Varying a nanobody against a bacterial M15C peptidase domain

The nanobody in this series covered a patch of beta strands and neighboring loops on a bacterial Peptidase M15C domain-containing protein. The patch mixed nonpolar side chains, including isoleucine, methionine, valine and tryptophan, with charged arginines and glutamates.

The target sequence: MRPELRQAYASALLRWLQNPALARLGRPIVTEGYRSAAEQDALYAQGRTKPGRIVTYKQGGASKHNRQPAEALDVAFMLSNGQVSWSAELLRRFAQLMKQANPAIRWGGDWPQFRDRPHFEL

The starting nanobody: QWQLVESGGGLVQAGGSLRLSCTASGFTFSHVFMGWYRQTAGNEREWVALILRTGEIHYADSVKGRFTISRDNAKNTVYLQMNSLKPEDTAVYYCTAIRLYPYRYGTEQYWGQGTPVTVSS

All structures were predicted, and each mutation's effect was inferred from the modelled interface rather than measured. Residues are numbered sequentially along each chain, not by an antibody scheme. Each step changed the best design so far, called the reference, in its binding loops (CDR1, CDR2 and CDR3).

The first step combined L52D in CDR2 with Y103N and R104N in CDR3. Leu52 had rested on the target's Ile29, Tyr103 had touched target Val55 and hydrogen-bonded to its backbone, and Arg104 had grazed target Arg53. The variant was predicted to bind much more weakly, and could not be placed reliably. Putting a charge beside an isoleucine may have hurt, but the mutations' effects could not be separated.

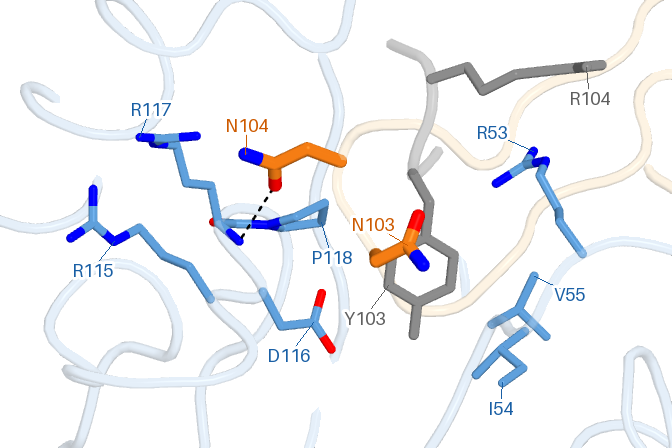
Y103N and R104N near target Arg53, Val55 and Asp116, with old side chains in gray, new ones in orange and target residues in blue. The close-ups each come from a single predicted structure, whose polar contacts are dashed; the text follows the consensus of the predictions, so the two can differ.

Next, F33W enlarged a CDR1 phenylalanine that lay against the target's Thr31 and Val84. Predicted affinity decreased. Tryptophan kept those neighbors and reached target Ile29, but the nanobody's framework residue Tyr37 lost its hydrogen bond to the backbone of target Asn81. The larger ring may have nudged the nanobody out of position.

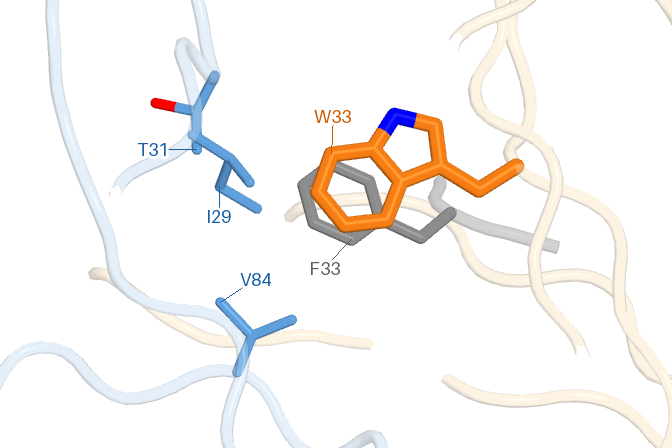
F33W beside target Ile29, Thr31 and Val84.

F33W was then joined by L52Y and Y103H, altering the residues that met the target's Thr31 and Val84, its Ile29, and its Val55, respectively. The combination was predicted to be severely damaging. No dependable binding geometry emerged, so contacts could not explain the result.

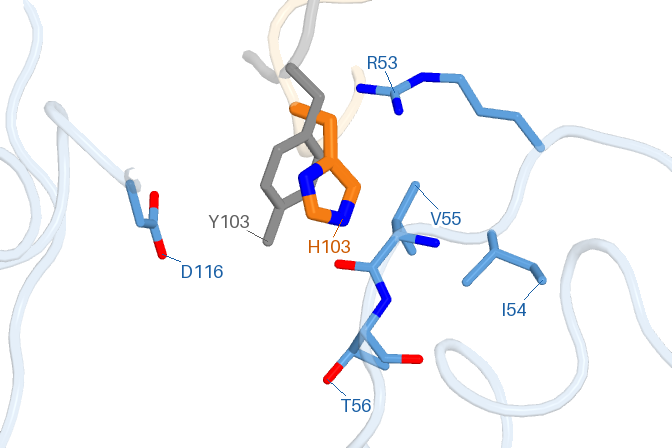
Y103H near target Arg53, Val55 and Asp116, with the variant laid onto the earlier design's pose.

L50Y replaced a CDR2 leucine that leaned on the target's Met78. Predicted affinity stayed about level, and the leucine was retained. Tyrosine still met target Met78 and added a hydrogen bond to the backbone of target Gly82, while the nanobody's Tyr101 and Pro102 reached target Val55. Its Tyr37 lost the bond to target Asn81, however, so gains and losses may have cancelled.

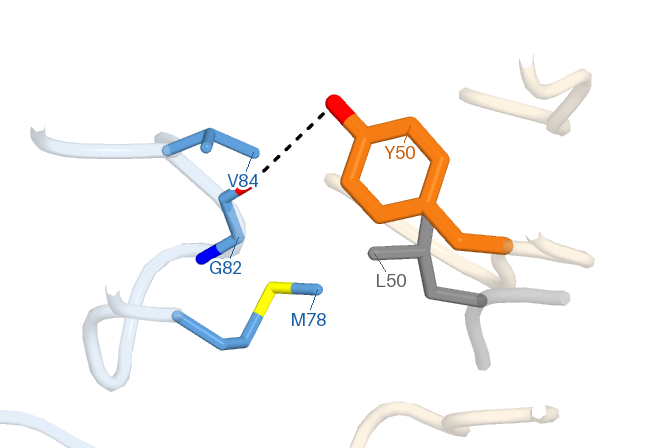
L50Y with target Met78, Gly82 and Val84.

In CDR3, L100T shortened a leucine nestled among the target's Thr31, Val84 and Trp86. The mutation was predicted to be tolerated, without a gain that would carry it forward. Threonine kept only target Trp86, suggesting that the leucine's longer reach was dispensable.

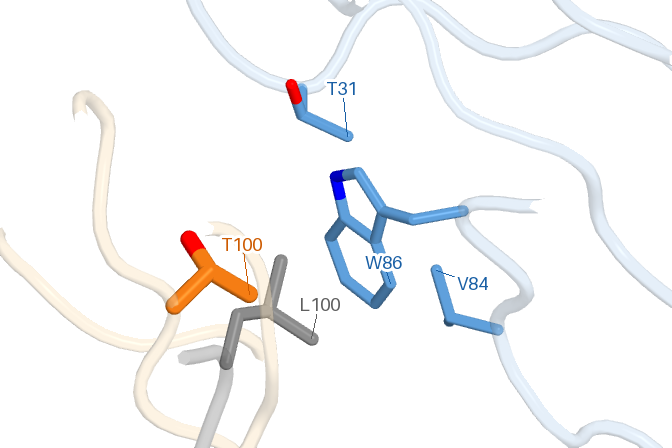
L100T among target Thr31, Val84 and Trp86.

H58M changed a CDR2 histidine that sat against the target's Arg27, Ile29 and Met78. It was predicted to weaken binding. Methionine touched the same residues, yet the nanobody's Phe33 lost target Val84, and its Tyr37 and Trp47 lost target Asn81. The compact, polar ring may have seated this face of the nanobody better than a flexible chain could.

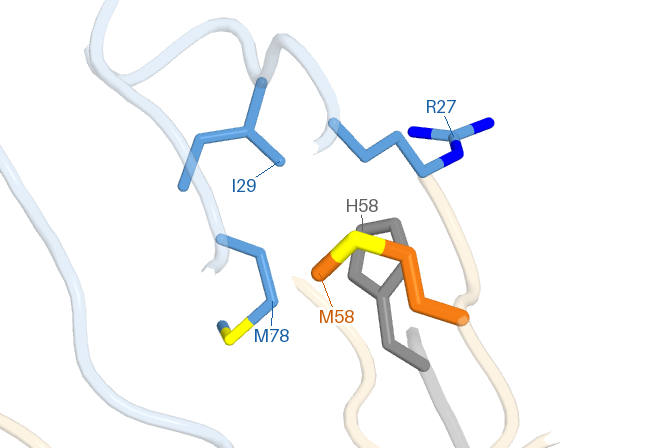
H58M against target Arg27, Ile29 and Met78.

Y105V replaced a CDR3 tyrosine that lay on the target's Trp86 and hydrogen-bonded to its Arg117. The change was computed to be unfavorable. Valine kept the tryptophan contact but had no hydroxyl for the bond. Elsewhere, the nanobody's His31 met target Glu39 and its Tyr37 let go of target Asn81. The site probably suited a longer, aromatic side chain.

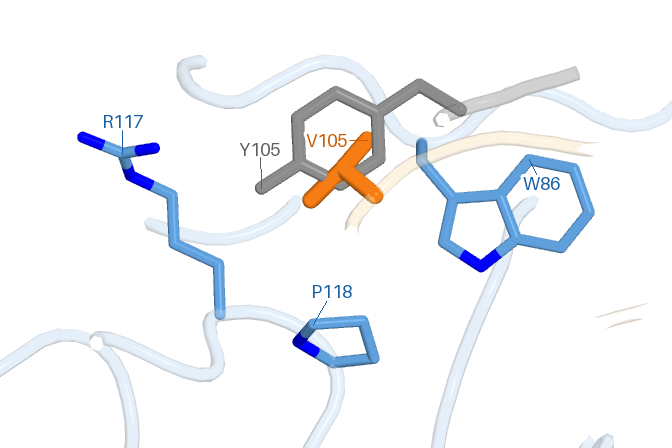
Y105V near target Trp86, Arg117 and Pro118.

Y103F removed the hydroxyl from the tyrosine that had bonded to the backbone of target Val55. It was computed to be about neutral and was not kept. Phenylalanine lay against the target's Leu43 and Val55, and its backbone bonded to target Arg53. The hydroxyl seemed unnecessary while the ring remained.

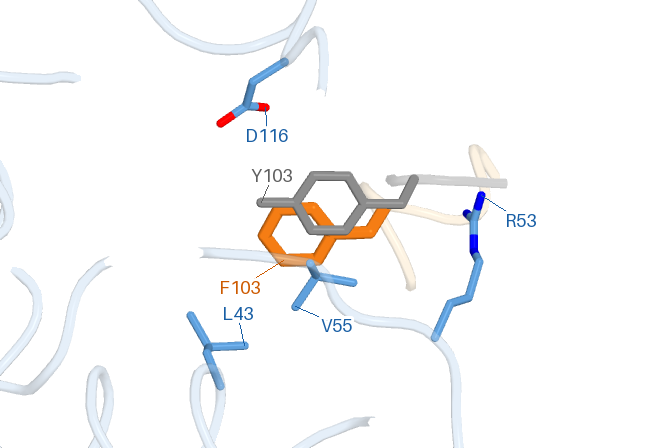
Y103F with target Leu43, Arg53 and Val55.

T54V swapped a hydroxyl for a methyl on a CDR2 threonine that only brushed the target's Val30 and Thr31. The variant was predicted to bind more weakly. Yet valine made closer contact with target Val30 and Glu32, and the nanobody's Glu56 gained a salt bridge to target Arg27. These additions did not explain the decline, though a nonpolar group may have been a poor neighbor for the glutamate and nearby backbone.

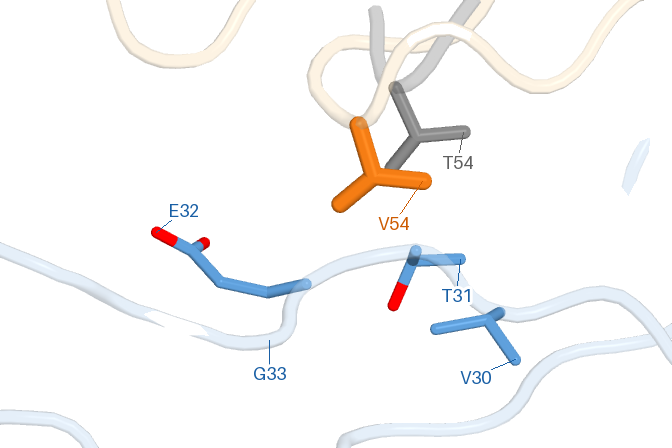
T54V alongside target Val30, Thr31 and Glu32.

H58W put a larger ring in place of the histidine that touched the target's Arg27, Ile29 and Met78. Predicted affinity decreased sharply, and the complex had no trustworthy arrangement. Together with the methionine result, this hinted at a site with little tolerance for bulkier or greasier replacements.

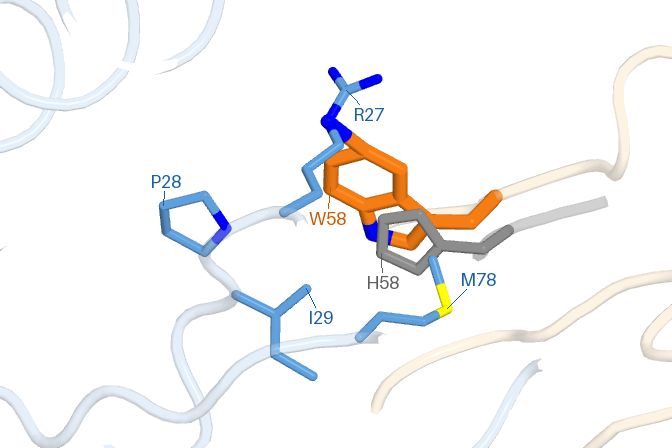
H58W near target Arg27, Ile29 and Met78.

G106T added a side chain to a CDR3 glycine at the fringe of the target's Trp86. It was predicted to strengthen binding, and this variant became the reference. Threonine also only skimmed the tryptophan, so no new contact accounted for the gain. Replacing flexible glycine with a beta-branched residue may have steadied the loop.

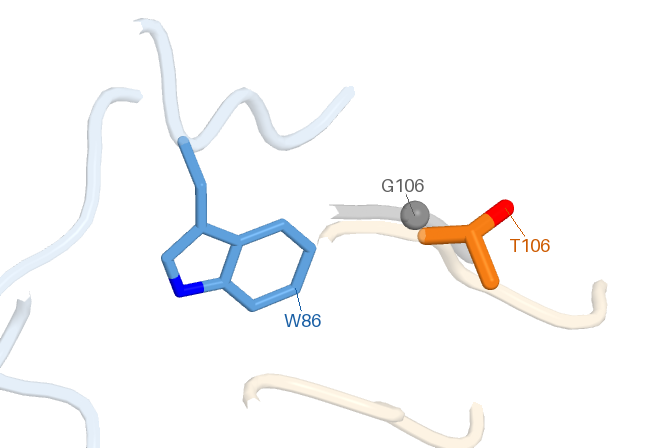
G106T beside target Trp86.

T106V then exchanged that threonine, still marginal to target Trp86, for its nonpolar lookalike. Predicted affinity hardly changed, and threonine stayed. Valine made equally slight contact, consistent with the branched shape mattering more than the hydroxyl.

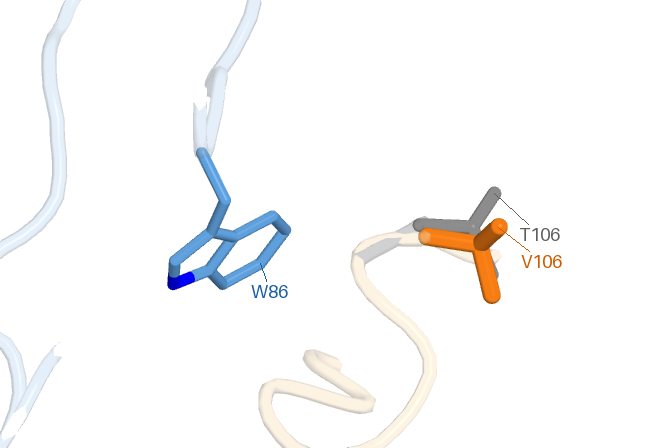
T106V beside target Trp86.

The next step combined E56Q, Y105I and T106F. Glu56 in CDR2 had loosely bordered the target strand from Arg27 to Val30, Tyr105 now rested on target Trp86 and Pro118, and Thr106 skimmed that tryptophan. The set was computed to be strongly unfavorable. The nanobody shifted: Ile105 kept target Trp86, Phe106 met target Arg53, and other CDR3 residues found new partners, but Phe33 lost target Ile29 and Val84, and Tyr37 lost target Asn81. The altered loop may have pulled the nanobody off its seat, though no single mutation could be blamed.

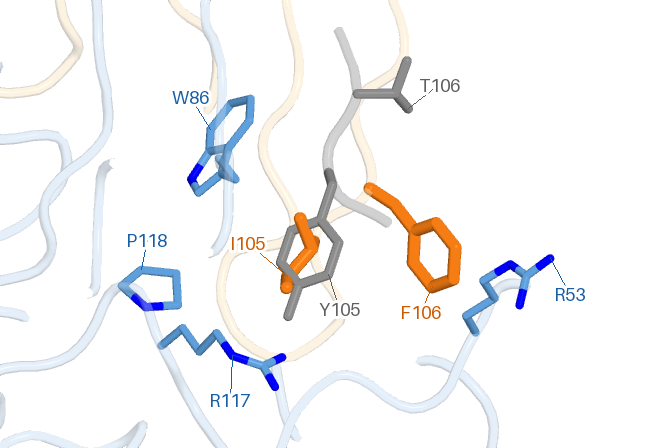
Y105I and T106F with target Arg53, Trp86 and Pro118.

H31N, T54N and Y105D touched all three loops. His31 had hydrogen-bonded to the target's Glu39, Thr54 had lain lightly along target Val30 to Glu32, and Tyr105 had covered target Trp86 and Pro118. The variant was predicted to bind far more weakly, with no reliable placement. Trading an aromatic ring for a charge beside tryptophan was one plausible, unisolated cause.

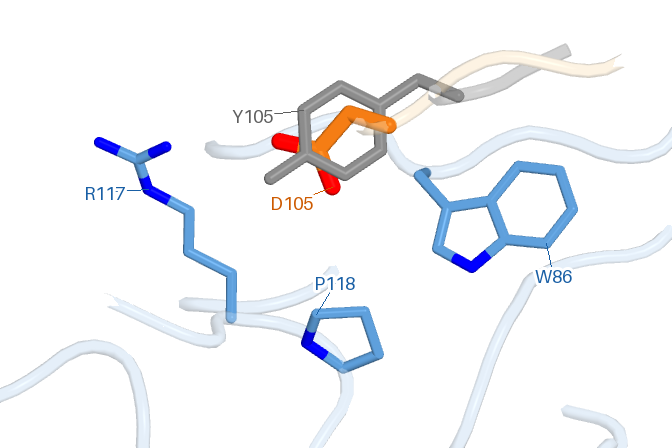
Y105D near target Trp86, Arg117 and Pro118.

H31R, on its own, replaced the CDR1 histidine bonded to target Glu39. Predicted affinity increased, and the mutation joined G106T in the reference. Arginine formed salt bridges with the target's Glu32 and Glu39, although the nanobody's Tyr105 slipped off target Pro118. A long, positive side chain probably complemented this acidic patch.

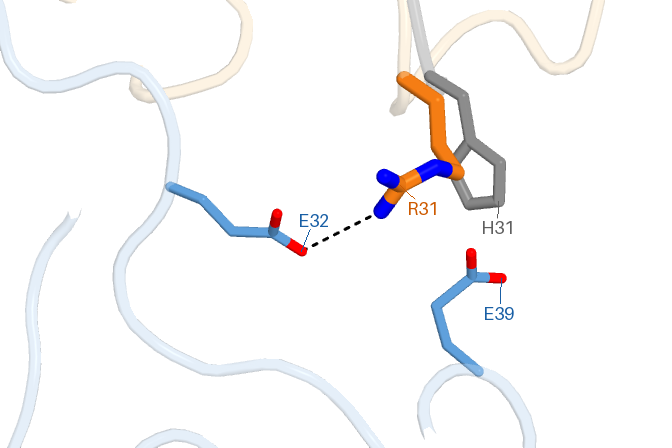
H31R with target Glu32 and Glu39.

R104T removed a CDR3 positive charge that had glancing contact with the target's Arg53. It was predicted to be tolerated, leaving the reference unchanged. Threonine remained just as peripheral, and the nanobody's Tyr105 regained target Pro118. This side chain appeared to contribute little.

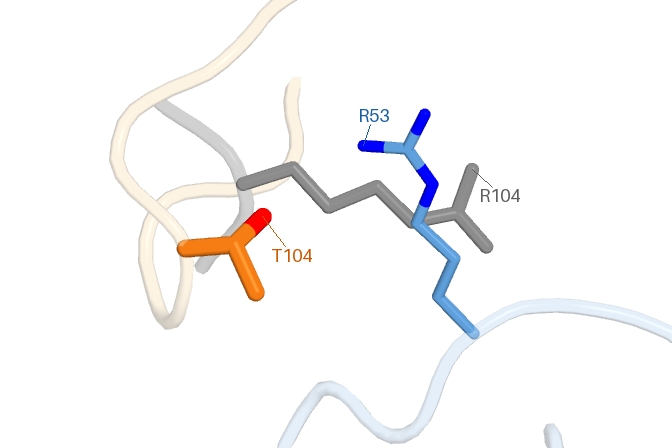
R104T near target Arg53.

F33M put a flexible chain in place of the ring that now touched the target's Ile29, Thr31 and Val84. Predicted affinity was about the same, so the mutation was not adopted. Methionine kept only target Val84, but CDR2 drew closer: Leu50 met target Gly82, Thr54 bonded to the backbone of target Val30, and Glu56 reached target Ile29. Those gains may have offset the missing ring.

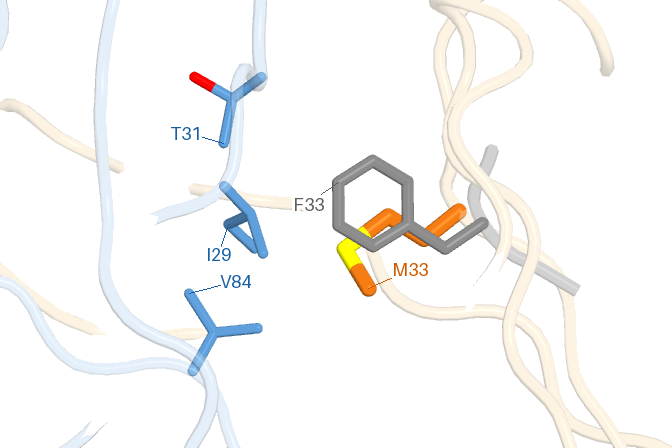
F33M beside target Ile29, Thr31 and Val84.

R31T, F33L and I98T came together. Arg31 had bridged the target's Glu32 and Glu39, Phe33 had lain on its Ile29, Thr31 and Val84, and Ile98 in CDR3 had made no consistent contact. The combination was predicted to be advantageous and became the reference. Neither new threonine held onto the target, and Leu33 only grazed target Val84. Instead, Thr54 bonded to the backbone of target Val30, Glu56 met target Ile29, and Tyr105 reached target Ser87. As with methionine, a smaller residue at position 33 may have let CDR2 settle closer, but the gain belonged to the set as a whole.

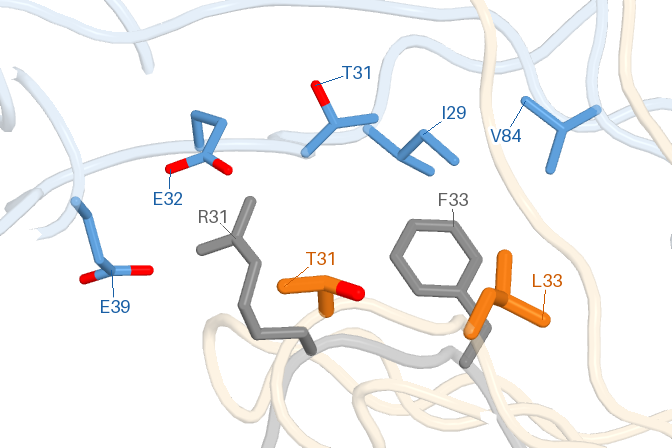
F33L and R31T near target Ile29, Thr31, Glu32, Glu39 and Val84.

That variant was the best overall, differing from the start by H31T, F33L, I98T and G106T. It was predicted to bind much more tightly than the starting nanobody, through a confidently modelled interface.

The final sequence: QWQLVESGGGLVQAGGSLRLSCTASGFTFSTVLMGWYRQTAGNEREWVALILRTGEIHYADSVKGRFTISRDNAKNTVYLQMNSLKPEDTAVYYCTATRLYPYRYTTEQYWGQGTPVTVSS

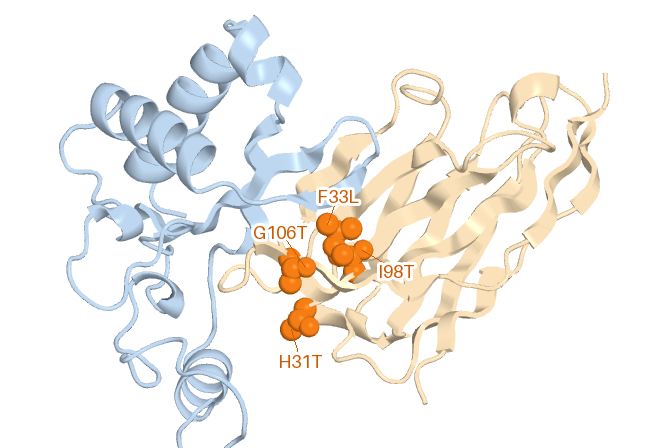
The whole final complex, with the target in pale blue, the nanobody in pale orange and side chains that differ from the start as orange spheres.

Against this target, the predictions favored nonpolar cover combined with polar contacts along a strand. The nanobody's Trp47, Leu50, Leu52 and His58 covered the target's Met78 and Ile29, while its Leu100, Pro102, Tyr105 and Thr107 gathered around target Trp86. In CDR2, Arg53 paired with target Glu32 and Glu39, Glu56 paired with target Arg27, and Thr54 and Glu56 bonded to the backbone of target Val30. The framework's Tyr37 bonded to target Asn81 and Gln83.

Among the nanobody positions varied, the predictions favored histidine at 58, threonine at 54, tyrosine at 105, tyrosine or phenylalanine at 103, and a small beta-branched residue at 106. Arginine at 31 helped alone, but was surpassed by threonine there together with Leu33 and Thr98. Positions 50, 100 and 104 each accepted a substitution. The changes to avoid were tryptophan at 33, methionine or tryptophan at 58, valine at 54 and loss of the tyrosine at 105, even where the modelled complex gained contacts.